# A Nanobody on a Lipocalin-like Domain: The Chemistry of One Interface

The target is a lipocalin-like domain-containing protein from *Hymenobacter*.

Target sequence: MKYLYTTSLLSAALLLTSCGKDSPQPEPQLQGRWHAVSNTAYNFSASGQLISQEETPDNSYYLVITPDSMHYRDIRDGNSWGSNAYTRQGQEISYGRARATIIELTDHTLSLRFQDTGRTPGMPYQEVEDHYSR

Starting nanobody, numbered, like the target, sequentially along the chain shown: QVQLQESGGGLVQAGGSLRLSCAASGRLSGFNILGWYRQAPGKERELVATITSGGSTDYADSVRGRFTIARDNAKNTVYLQMNSLNPEDTAVYYCNALLVDGPFRVYDHYWGQGTQVTVSS

This is the structural model for those sequences.
């Protein structure tokens, strides 16, 4: 029925109004200053079963992410704790001797989950997720 | 820079008990996972027991109920209490530590040199 659905000029008008709503939202920026909040240790058996998870508050530092490096600084005085280069492909980050996954990134929150790329198969292992705010 | 030093091994009669200790040195402020492993001649190294920083423990089925792992976080030391020993427990026992150091998330595994446990029948 061409008339019924080409008179979806209503639909075209709705599409025009919807286009404003469907406009891309600005993606949250990874770069910036992030205050540490806590970390969660996920403990796995050798076979990959989750044995436990343990969250520890930690607000002792802040993280400065530049286009190619992450810089760690003491919250009290800004003294450098060091830095590591990184590269990013999507939500995956190559970072020093570890791999990190962006679990959450909003305008105000960042969670990075680290994996041991050098772990020995057949041993229990841990993944640590760092939680940040800004 | 973590070094692990086992002690407490030796010769014991079947049915006896031993307590192994593993002391950490260097700049370790805590361990993420501590464990005991063992290797008998001609066999692969096997897990005996682990303990997490939060105190969660796991044991191989062959030692459950006879062995107890405990940690002293203030001393960076882990213990293995071994009761009701039998000749099949004869092995070199190794301490292992996983450190996920600081906010950099550097994953480091450390092994001790091993301590011999010999259980005579």
């Amino acid at each position: 029925m061409k008339y019924l659905y080409t008179t979806s000029l209503l639909s075209a008008a709705l599409l025009l109004t919807s286009c404003g709503k469907d406009s891309p939202q600005p993606e949250p920026q990874l770069q910036g200053r992030w205050h540490a909040v806590s970390n969660t240790a996920y403990n796995f058996s050798a076979s990959g079963q989750l044995i436990s998870q343990e969250e520890t508050p930690d607000n002792s530092y802040y993280l400065v992410i530049t286009p190619d490096s992450m810089h760690y600084r003491d919250i009290r005085d800004g003294n450098s704790w060091g830095s590591n280069a990184y590269t990013r492909q999507g939500q995956e980050i190559s970072y020093g001797r570890a791999r990190a996954t962006i679990i959450e990134l909003t305008d105000h929150t960042l969670s990075l989950r680290f994996q041991d790329t050098g772990r020995t198969p057949g041993m229990p292992y841990q993944e640590v997720e760092d939680h940040y705010s800004r | 820079q973590v070094q692990l030093q086992e002690s407490g091994g030796g010769l014991v009669q079947a049915g006896g008990s031993l307590r192994l200790s593993c002391a950490a040195s260097g700049r370790l402020s805590g361990f993420n996972i501590l464990g005991w492993y063992r290797q008998a001649p001609g066999k692969e190294r096997e897990l005996v027991a682990t303990i997490t920083s939060g105190g969660s423990t796991d044991y191989a089925d062959s030692v459950r109920g006879r062995f107890t792992i405990a940690r002293d976080n203030a001393k960076n030391t882990v213990y293995l209490q071994m009761n009701s020993l039998n000749p099949e427990d004869t092995a070199v026992y190794y301490c292992n530590a996983l450190l996920v150091d600081g906010p950099f998330r550097v994953y480091d595994h450390y092994w001790g040199q091993g301590t011999q446990v010999t259980v005579s029948s």

Every structure and every outcome described here was computed, not measured, so all statements about binding are predictions.

## Tyr107 and the second loop

The first round combined four replacements, N32D/T52V/P103R/Y107I. In the starting nanobody, Asn32 in the first loop hydrogen-bonded to the target's Gln126. Thr52 in the second loop lay against the target's Asn43 and hydrogen-bonded to its Glu54. Pro103 in the third loop rested on the target's Tyr61 and Tyr72. Nearby, the side chain of Tyr107 hydrogen-bonded to the backbone of the target's Phe114, Gln126 and Val128, and its ring covered Gln115, Asp116 and Gln126. Introduced together into this binder, the four were predicted to impair binding severely, and the starting design remained the current lead. The model found no dependable placement for the variant, so no new contacts can be described. Isoleucine's lack of an aromatic ring may have contributed, but the round cannot divide the blame.

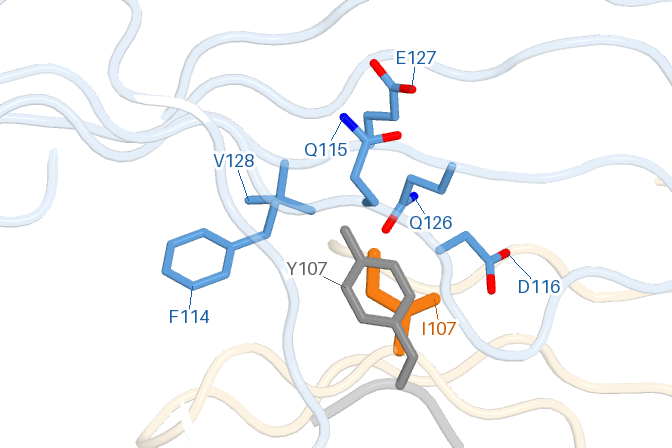
Binder replacement Y107I beside the target's Phe114, Gln115, Asp116, Gln126 and Val128, with the old side chain in gray, the new one in orange and the target's residues in blue. Each close-up shows one of several predicted models, with close polar atoms joined by dashes; some don't hold up in repeat predictions, and the text doesn't count them.

The next round made one replacement in the second loop, D58S. The binder's Asp58 had only grazed the target's Ile51. The binder bearing D58S was predicted to underperform the current lead, by a plain margin, and was set aside. Ser58 kept the same light touch on Ile51, while the binder's His109 gained a contact with the target's Gly118. These contacts do not explain the decline.

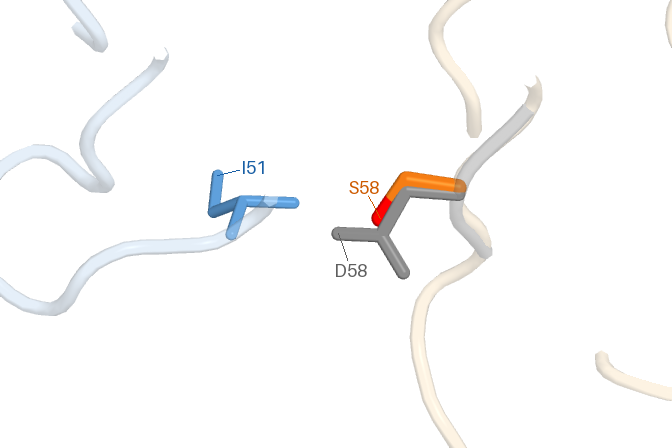
Binder replacement D58S near the target's Ile51, with the old binder laid onto the new pose.

Then came T52L/Y107K, at two positions already described: Thr52, with its hydrogen bond to the target's Glu54, and Tyr107, with its ring and backbone-directed hydrogen bonds. The variant behaved in the predictions as a badly compromised binder, and the lead did not change. Again no reliable arrangement emerged. Leucine cannot make threonine's side-chain hydrogen bond, and lysine has no ring; either loss might have mattered.

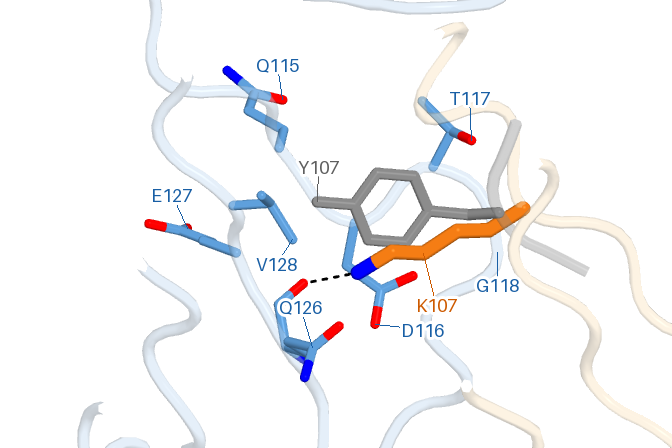
Binder replacement Y107K beside the target's Gln115, Asp116, Gln126 and Val128.

Y107R followed on its own, testing the same tyrosine without any companion. The substitution was predicted to reduce affinity for the target greatly, so Tyr107 stayed in the lead. Arg107 still lay against the target's Asp116, but the other contacts were gone. Charge attraction to Asp116 apparently could not replace what a flat aromatic side chain had covered.

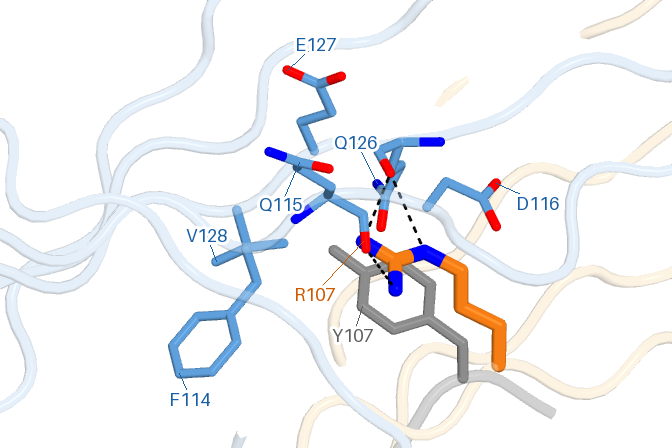
Binder replacement Y107R beside the target's Phe114, Gln115, Asp116, Gln126 and Val128.

## The first loop and the edge of the second

In the first loop, N32S replaced the asparagine that hydrogen-bonded to the target's Gln126. The binder with N32S was predicted to match the current lead, which was kept unchanged. Ser32 only brushed Gln126, and the binder's Val106 came to rest on the target's Arg97. The shorter polar side chain seems to have been tolerated, which suggests that the asparagine's hydrogen bond was not essential.

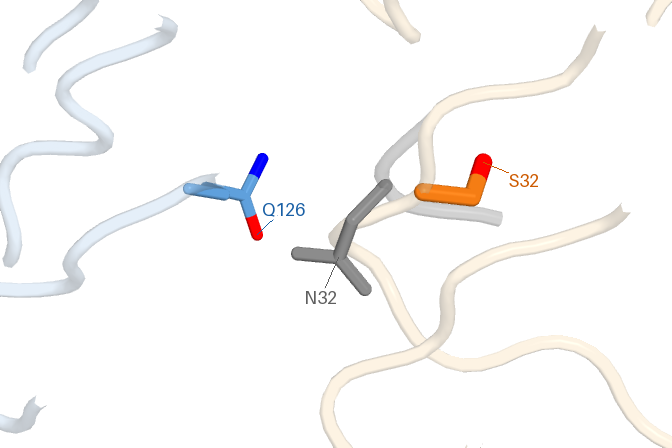
Binder replacement N32S near the target's Gln126.

A four-part round, F31P/G54L/V106P/Y107R, spanned all three loops. Phe31 had no lasting contact with the target, and Val106 made only a glancing one with Arg97. Gly54 hydrogen-bonded through its backbone to the target's Glu54, and Tyr107 held the contacts already described. When introduced into this binder, the set was predicted to impair binding severely, and the lead stood. The variant could not be placed with any assurance. Y107R had already been costly alone, again consistent with the need for an aromatic ring; the effects of the other three remain unresolved.

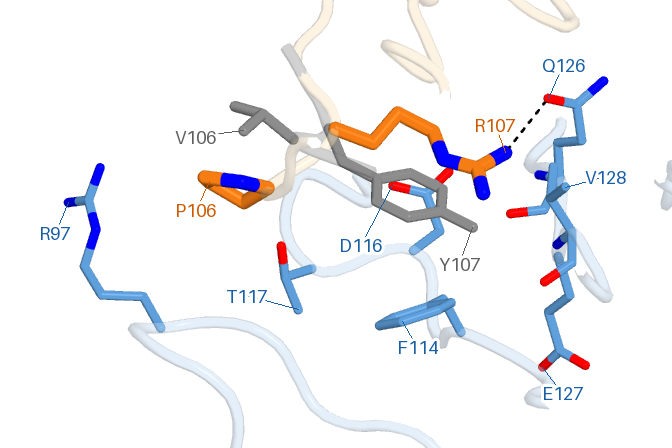
Binder replacements Y107R and V106P near the target's Arg97, Phe114, Asp116, Gln126 and Val128.

S56K changed a small residue at the edge of the second loop, where Ser56 lightly touched the target's Ser52 and Glu54. The binder bearing S56K was predicted to fall far short of the current lead, which kept its serine. Yet Lys56 settled against Glu54, a residue of opposite charge. The listed contacts therefore do not explain the loss, and an apparently sensible charge pairing was no guarantee of a better prediction.

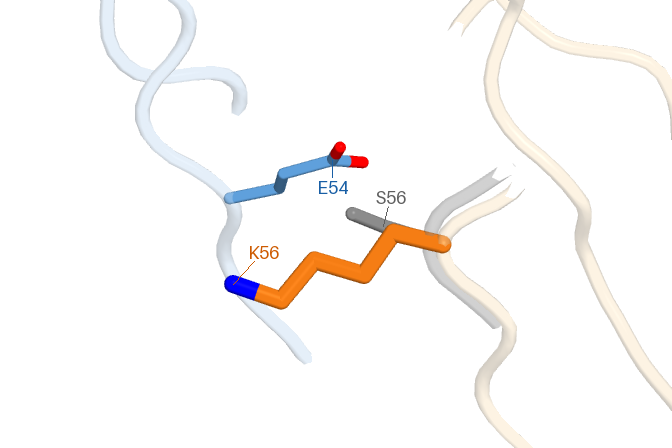
Binder replacement S56K beside the target's Glu54, with the old binder laid onto the new pose.

## Phe104 and its neighbors in the third loop

The third loop next received F104W/D108Q. Phe104 lay against the target's Tyr72, Trp81 and Gly82, whereas Asp108 had no steady contact. The variant behaved, by prediction, as a binder equivalent to the current lead, and neither replacement was carried forward. Trp104 kept Tyr72 and Gly82, gave up Trp81 and reached Ser83; Gln108 remained without steady contact. A plausible reading is that either aromatic side chain can serve this patch.

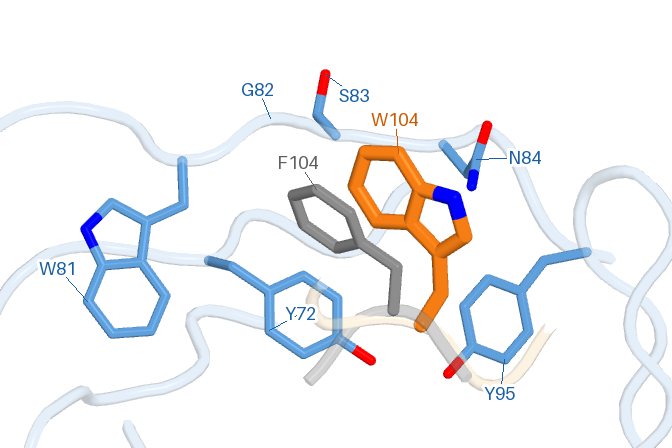
Binder replacement F104W among the target's Tyr72, Trp81, Gly82 and Ser83.

T50F/T52S/N96H/R105V joined two second-loop and two third-loop changes. Thr50 lay against the target's Pro124, Thr52 engaged Asn43 and Glu54, and Asn96 just reached Met123. Arg105 rested on Phe114 and Val128 while forming a salt bridge with Asp130. The combined substitutions were predicted to reduce affinity for the target, and the lead was retained. Phe50 added Ile51 to Pro124, His96 packed against Met123, and Ser52 kept the hydrogen bond to Glu54 but lost Asn43. Val105 retained only Phe114. Loss of the salt bridge is a likely contributor, though not an isolated cause.

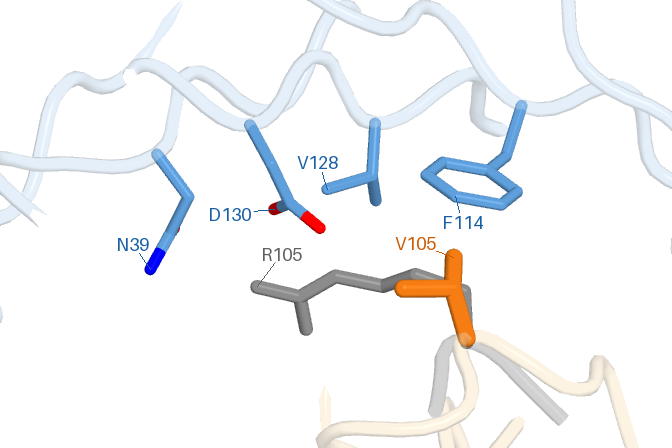
Binder replacement R105V near the target's Phe114, Val128 and Asp130.

G102S was a single replacement at a third-loop glycine with no steady target contact. The binder with G102S was predicted to outbind the current lead, by a plain margin, and became the new lead. Ser102 lightly touched the target's Asp58. Serine's polarity may suit that acidic neighbor, but so slight a contact is weak evidence for the cause.

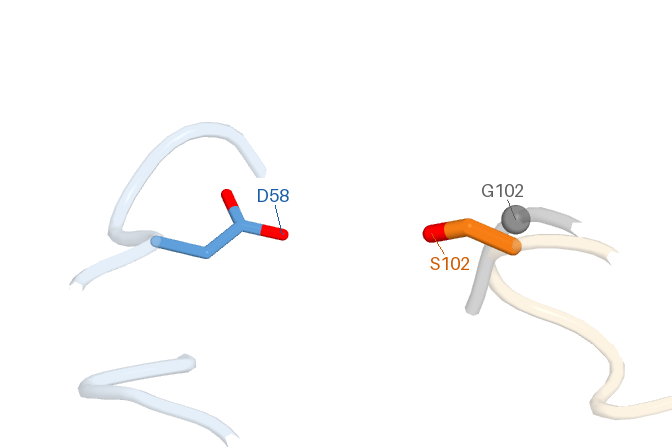
Binder replacement G102S near the target's Asp58.

## Arg105, Pro103 and Gly54

Built on the Ser102 lead, S56Q/R105Q altered the lightly touching Ser56 and the salt-bridging Arg105. Introduced into this binder, the pair was predicted to impair binding severely, so both original residues stayed. Gln56 packed on the target's Ser52. Gln105 still covered Phe114 and Val128, but a hydrogen bond to Asp130 replaced the salt bridge. Elsewhere, the binder's Phe104 gained Trp81, while Tyr107 lost its packing on Gln126 and its hydrogen bond to that residue's backbone. Neutral glutamine may be a poorer partner for Asp130 than charged arginine, although S56Q could share responsibility.

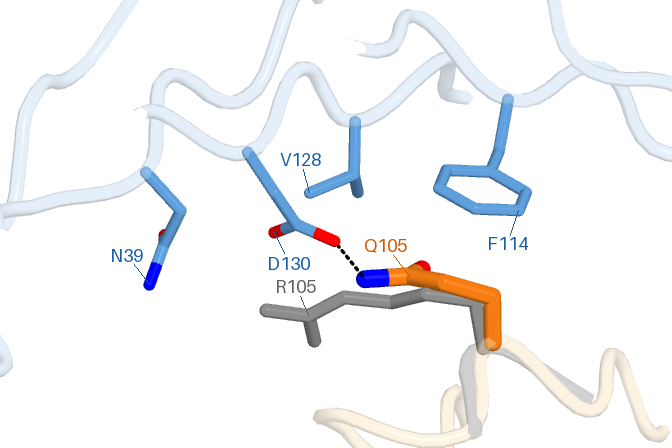
Binder replacement R105Q near the target's Phe114, Val128 and Asp130.

I33L/G54F/D58G/P103S came next. In the current lead, Ile33 lay on the target's Tyr125, Gly54 skimmed Glu54, and Asp58 packed on Ile51. Pro103 covered Tyr61, Tyr72 and Trp81. The binder bearing these four was predicted to underperform the lead by a large margin and was dropped. Its binding arrangement was too uncertain to interpret. Serine offers less nonpolar surface than proline to those aromatic residues, a possible factor among four.

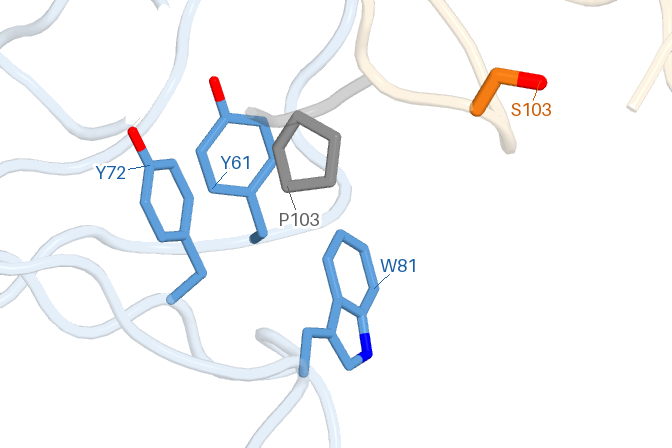
Binder replacement P103S near the target's Tyr61, Tyr72 and Trp81, with the variant laid onto the earlier design's pose.

G54I/F104R paired the glycine near the target's Glu54 with the aromatic residue that, in this lead, covered Tyr72, Gly82 and Ser83. The variant behaved in the predictions as a severely compromised binder, leaving the lead intact. Ile54 packed on Glu54, but the neighboring Thr52 lost its hydrogen bond to that residue. Arg104 kept only Tyr72. Replacing an aromatic ring with a charged chain probably weakened this patch, though G54I may also have done harm.

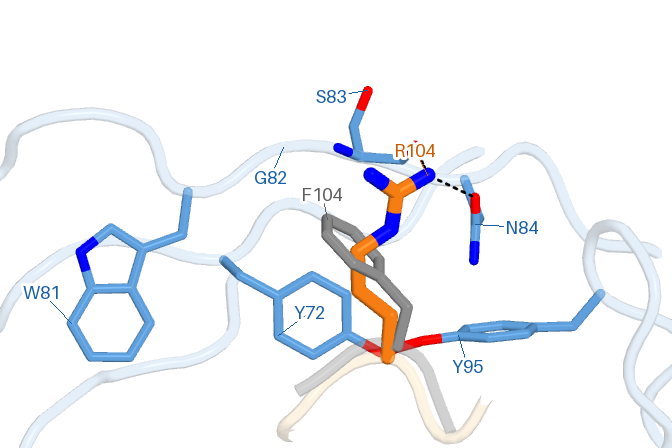
Binder replacement F104R among the target's Tyr72, Trp81, Gly82 and Ser83.

## Both ends of the third loop, and Phe31

S53R/D101S/Y107F/H109N touched the second loop once and the third loop three times. Ser53 grazed the target's Glu54, and Asp101 had no steady contact. Tyr107 made its ring contacts and backbone-directed hydrogen bonds, and His109 hydrogen-bonded to Asp116. Together the substitutions were predicted to enhance affinity for the target plainly, and all four entered the new lead. Phe107 lost the hydrogen bonds but covered Ala98, Phe114, Gln115 and Asp116. Asn109 lightly met Thr120 and Met123, Arg53 still grazed Glu54, and Ser101 stayed clear. The binder's Phe104 also gained Trp81. Keeping an aromatic ring at 107 may have preserved the essential part of that contact; the gain itself belongs to the group.

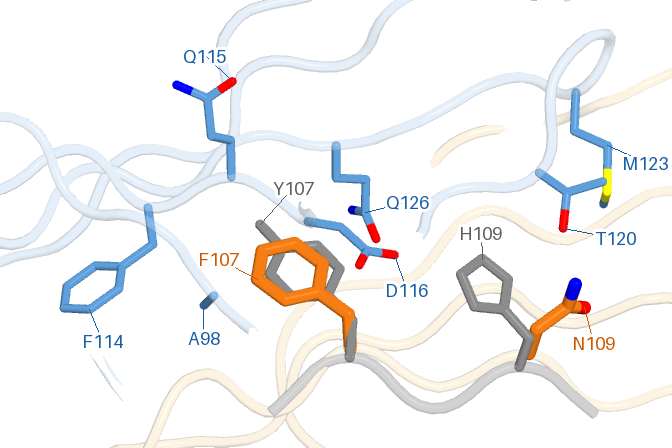
Binder replacements Y107F and H109N near the target's Ala98, Phe114, Gln115, Asp116, Thr120 and Met123.

F31L/S56A returned to the first and second loops. By now Phe31 packed on the target's Asn39, Ala41 and Val128, while Ser56 skimmed Ile51, Ser52 and Glu54. The binder with both replacements was predicted to outbind the current lead, again plainly, and took its place. Leu31 kept Ala41 and Val128 but released Asn39; Ala56 retained the same light touches. Leucine's nonpolar side chain suits Ala41 and Val128, but the benefit cannot be assigned to either replacement.

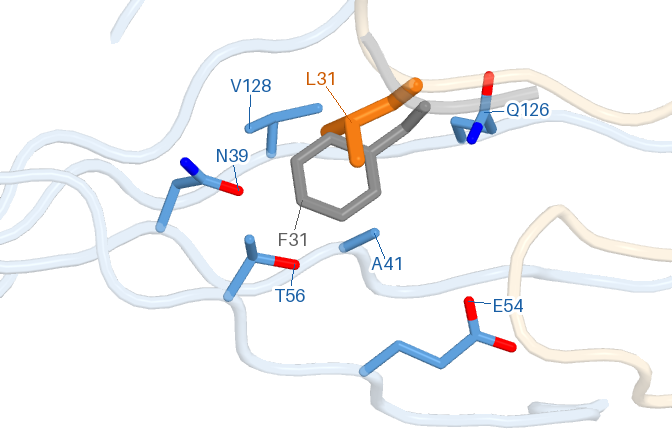
Binder replacement F31L near the target's Asn39, Ala41 and Val128.

L98I/S102V then changed two third-loop positions. Leu98 packed on the target's Met123 and Pro124, and Ser102 lightly touched Asp58. When introduced into this binder, the pair was predicted to impair binding, and the lead carrying Leu31 and Ala56 was kept. Ile98 held the same two contacts, while Val102 packed on Tyr61 and Tyr72. Around them, the binder's Ile33 exchanged Asn43 for Pro124, Phe104 gained Asn84 and Tyr95, Pro103 lost Tyr61, and Phe107 lost Ala98. Bulkier Val102 may have disturbed its neighbors, but the contact changes are too mixed to settle the matter.

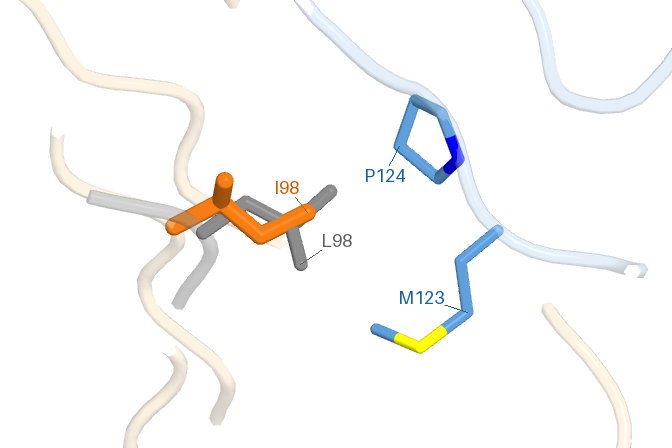
Binder replacement L98I beside the target's Met123 and Pro124.

## The overall best design

The best design was the lead that emerged from F31L/S56A, which also carried G102S and S53R/D101S/Y107F/H109N. It was predicted to bind far better than the starting nanobody, with a confidently modeled interface.

Final nanobody sequence: QVQLQESGGGLVQAGGSLRLSCAASGRLSGLNILGWYRQAPGKERELVATITRGGATDYADSVRGRFTIARDNAKNTVYLQMNSLNPEDTAVYYCNALLVSSPFRVFDNYWGQGTQVTVSS

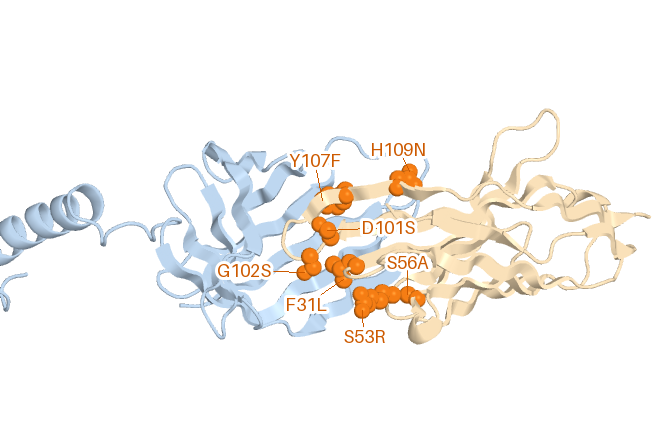
The whole final complex, with the target in pale blue, the binder in pale orange and the side chains that differ from the start shown as orange spheres.

## What this target wants from a binder

The predictions favor a third loop rich in aromatic and nonpolar contacts, anchored by one well-placed positive charge. Position 107 needs an aromatic ring: arginine failed badly alone, isoleucine and lysine failed in combinations, and phenylalanine belonged to an improved set. Position 104 also favors an aromatic side chain, facing the target's Tyr72, Trp81 and Gly82. Proline at 103 and arginine at 105, the latter paired with the target's Asp130, are best kept, though their replacements were never tested alone.

In the second loop, the predictions favor Thr52 beside the target's Asn43 and Glu54, glycine at 54 and aspartate at 58. Of these, only the aspartate has support from a single replacement. Position 56 favors a small side chain; lysine was strongly unfavorable there despite its contact with Glu54. Serine at 102 improved on glycine by itself, whereas valine appeared only in a weaker pair. In the first loop, position 32 tolerates serine, and leucine at 31 fits a nonpolar patch, with its separate benefit unproven. Above all, the predictions caution against trading the central aromatic contacts for charge, or judging a replacement by one attractive new contact.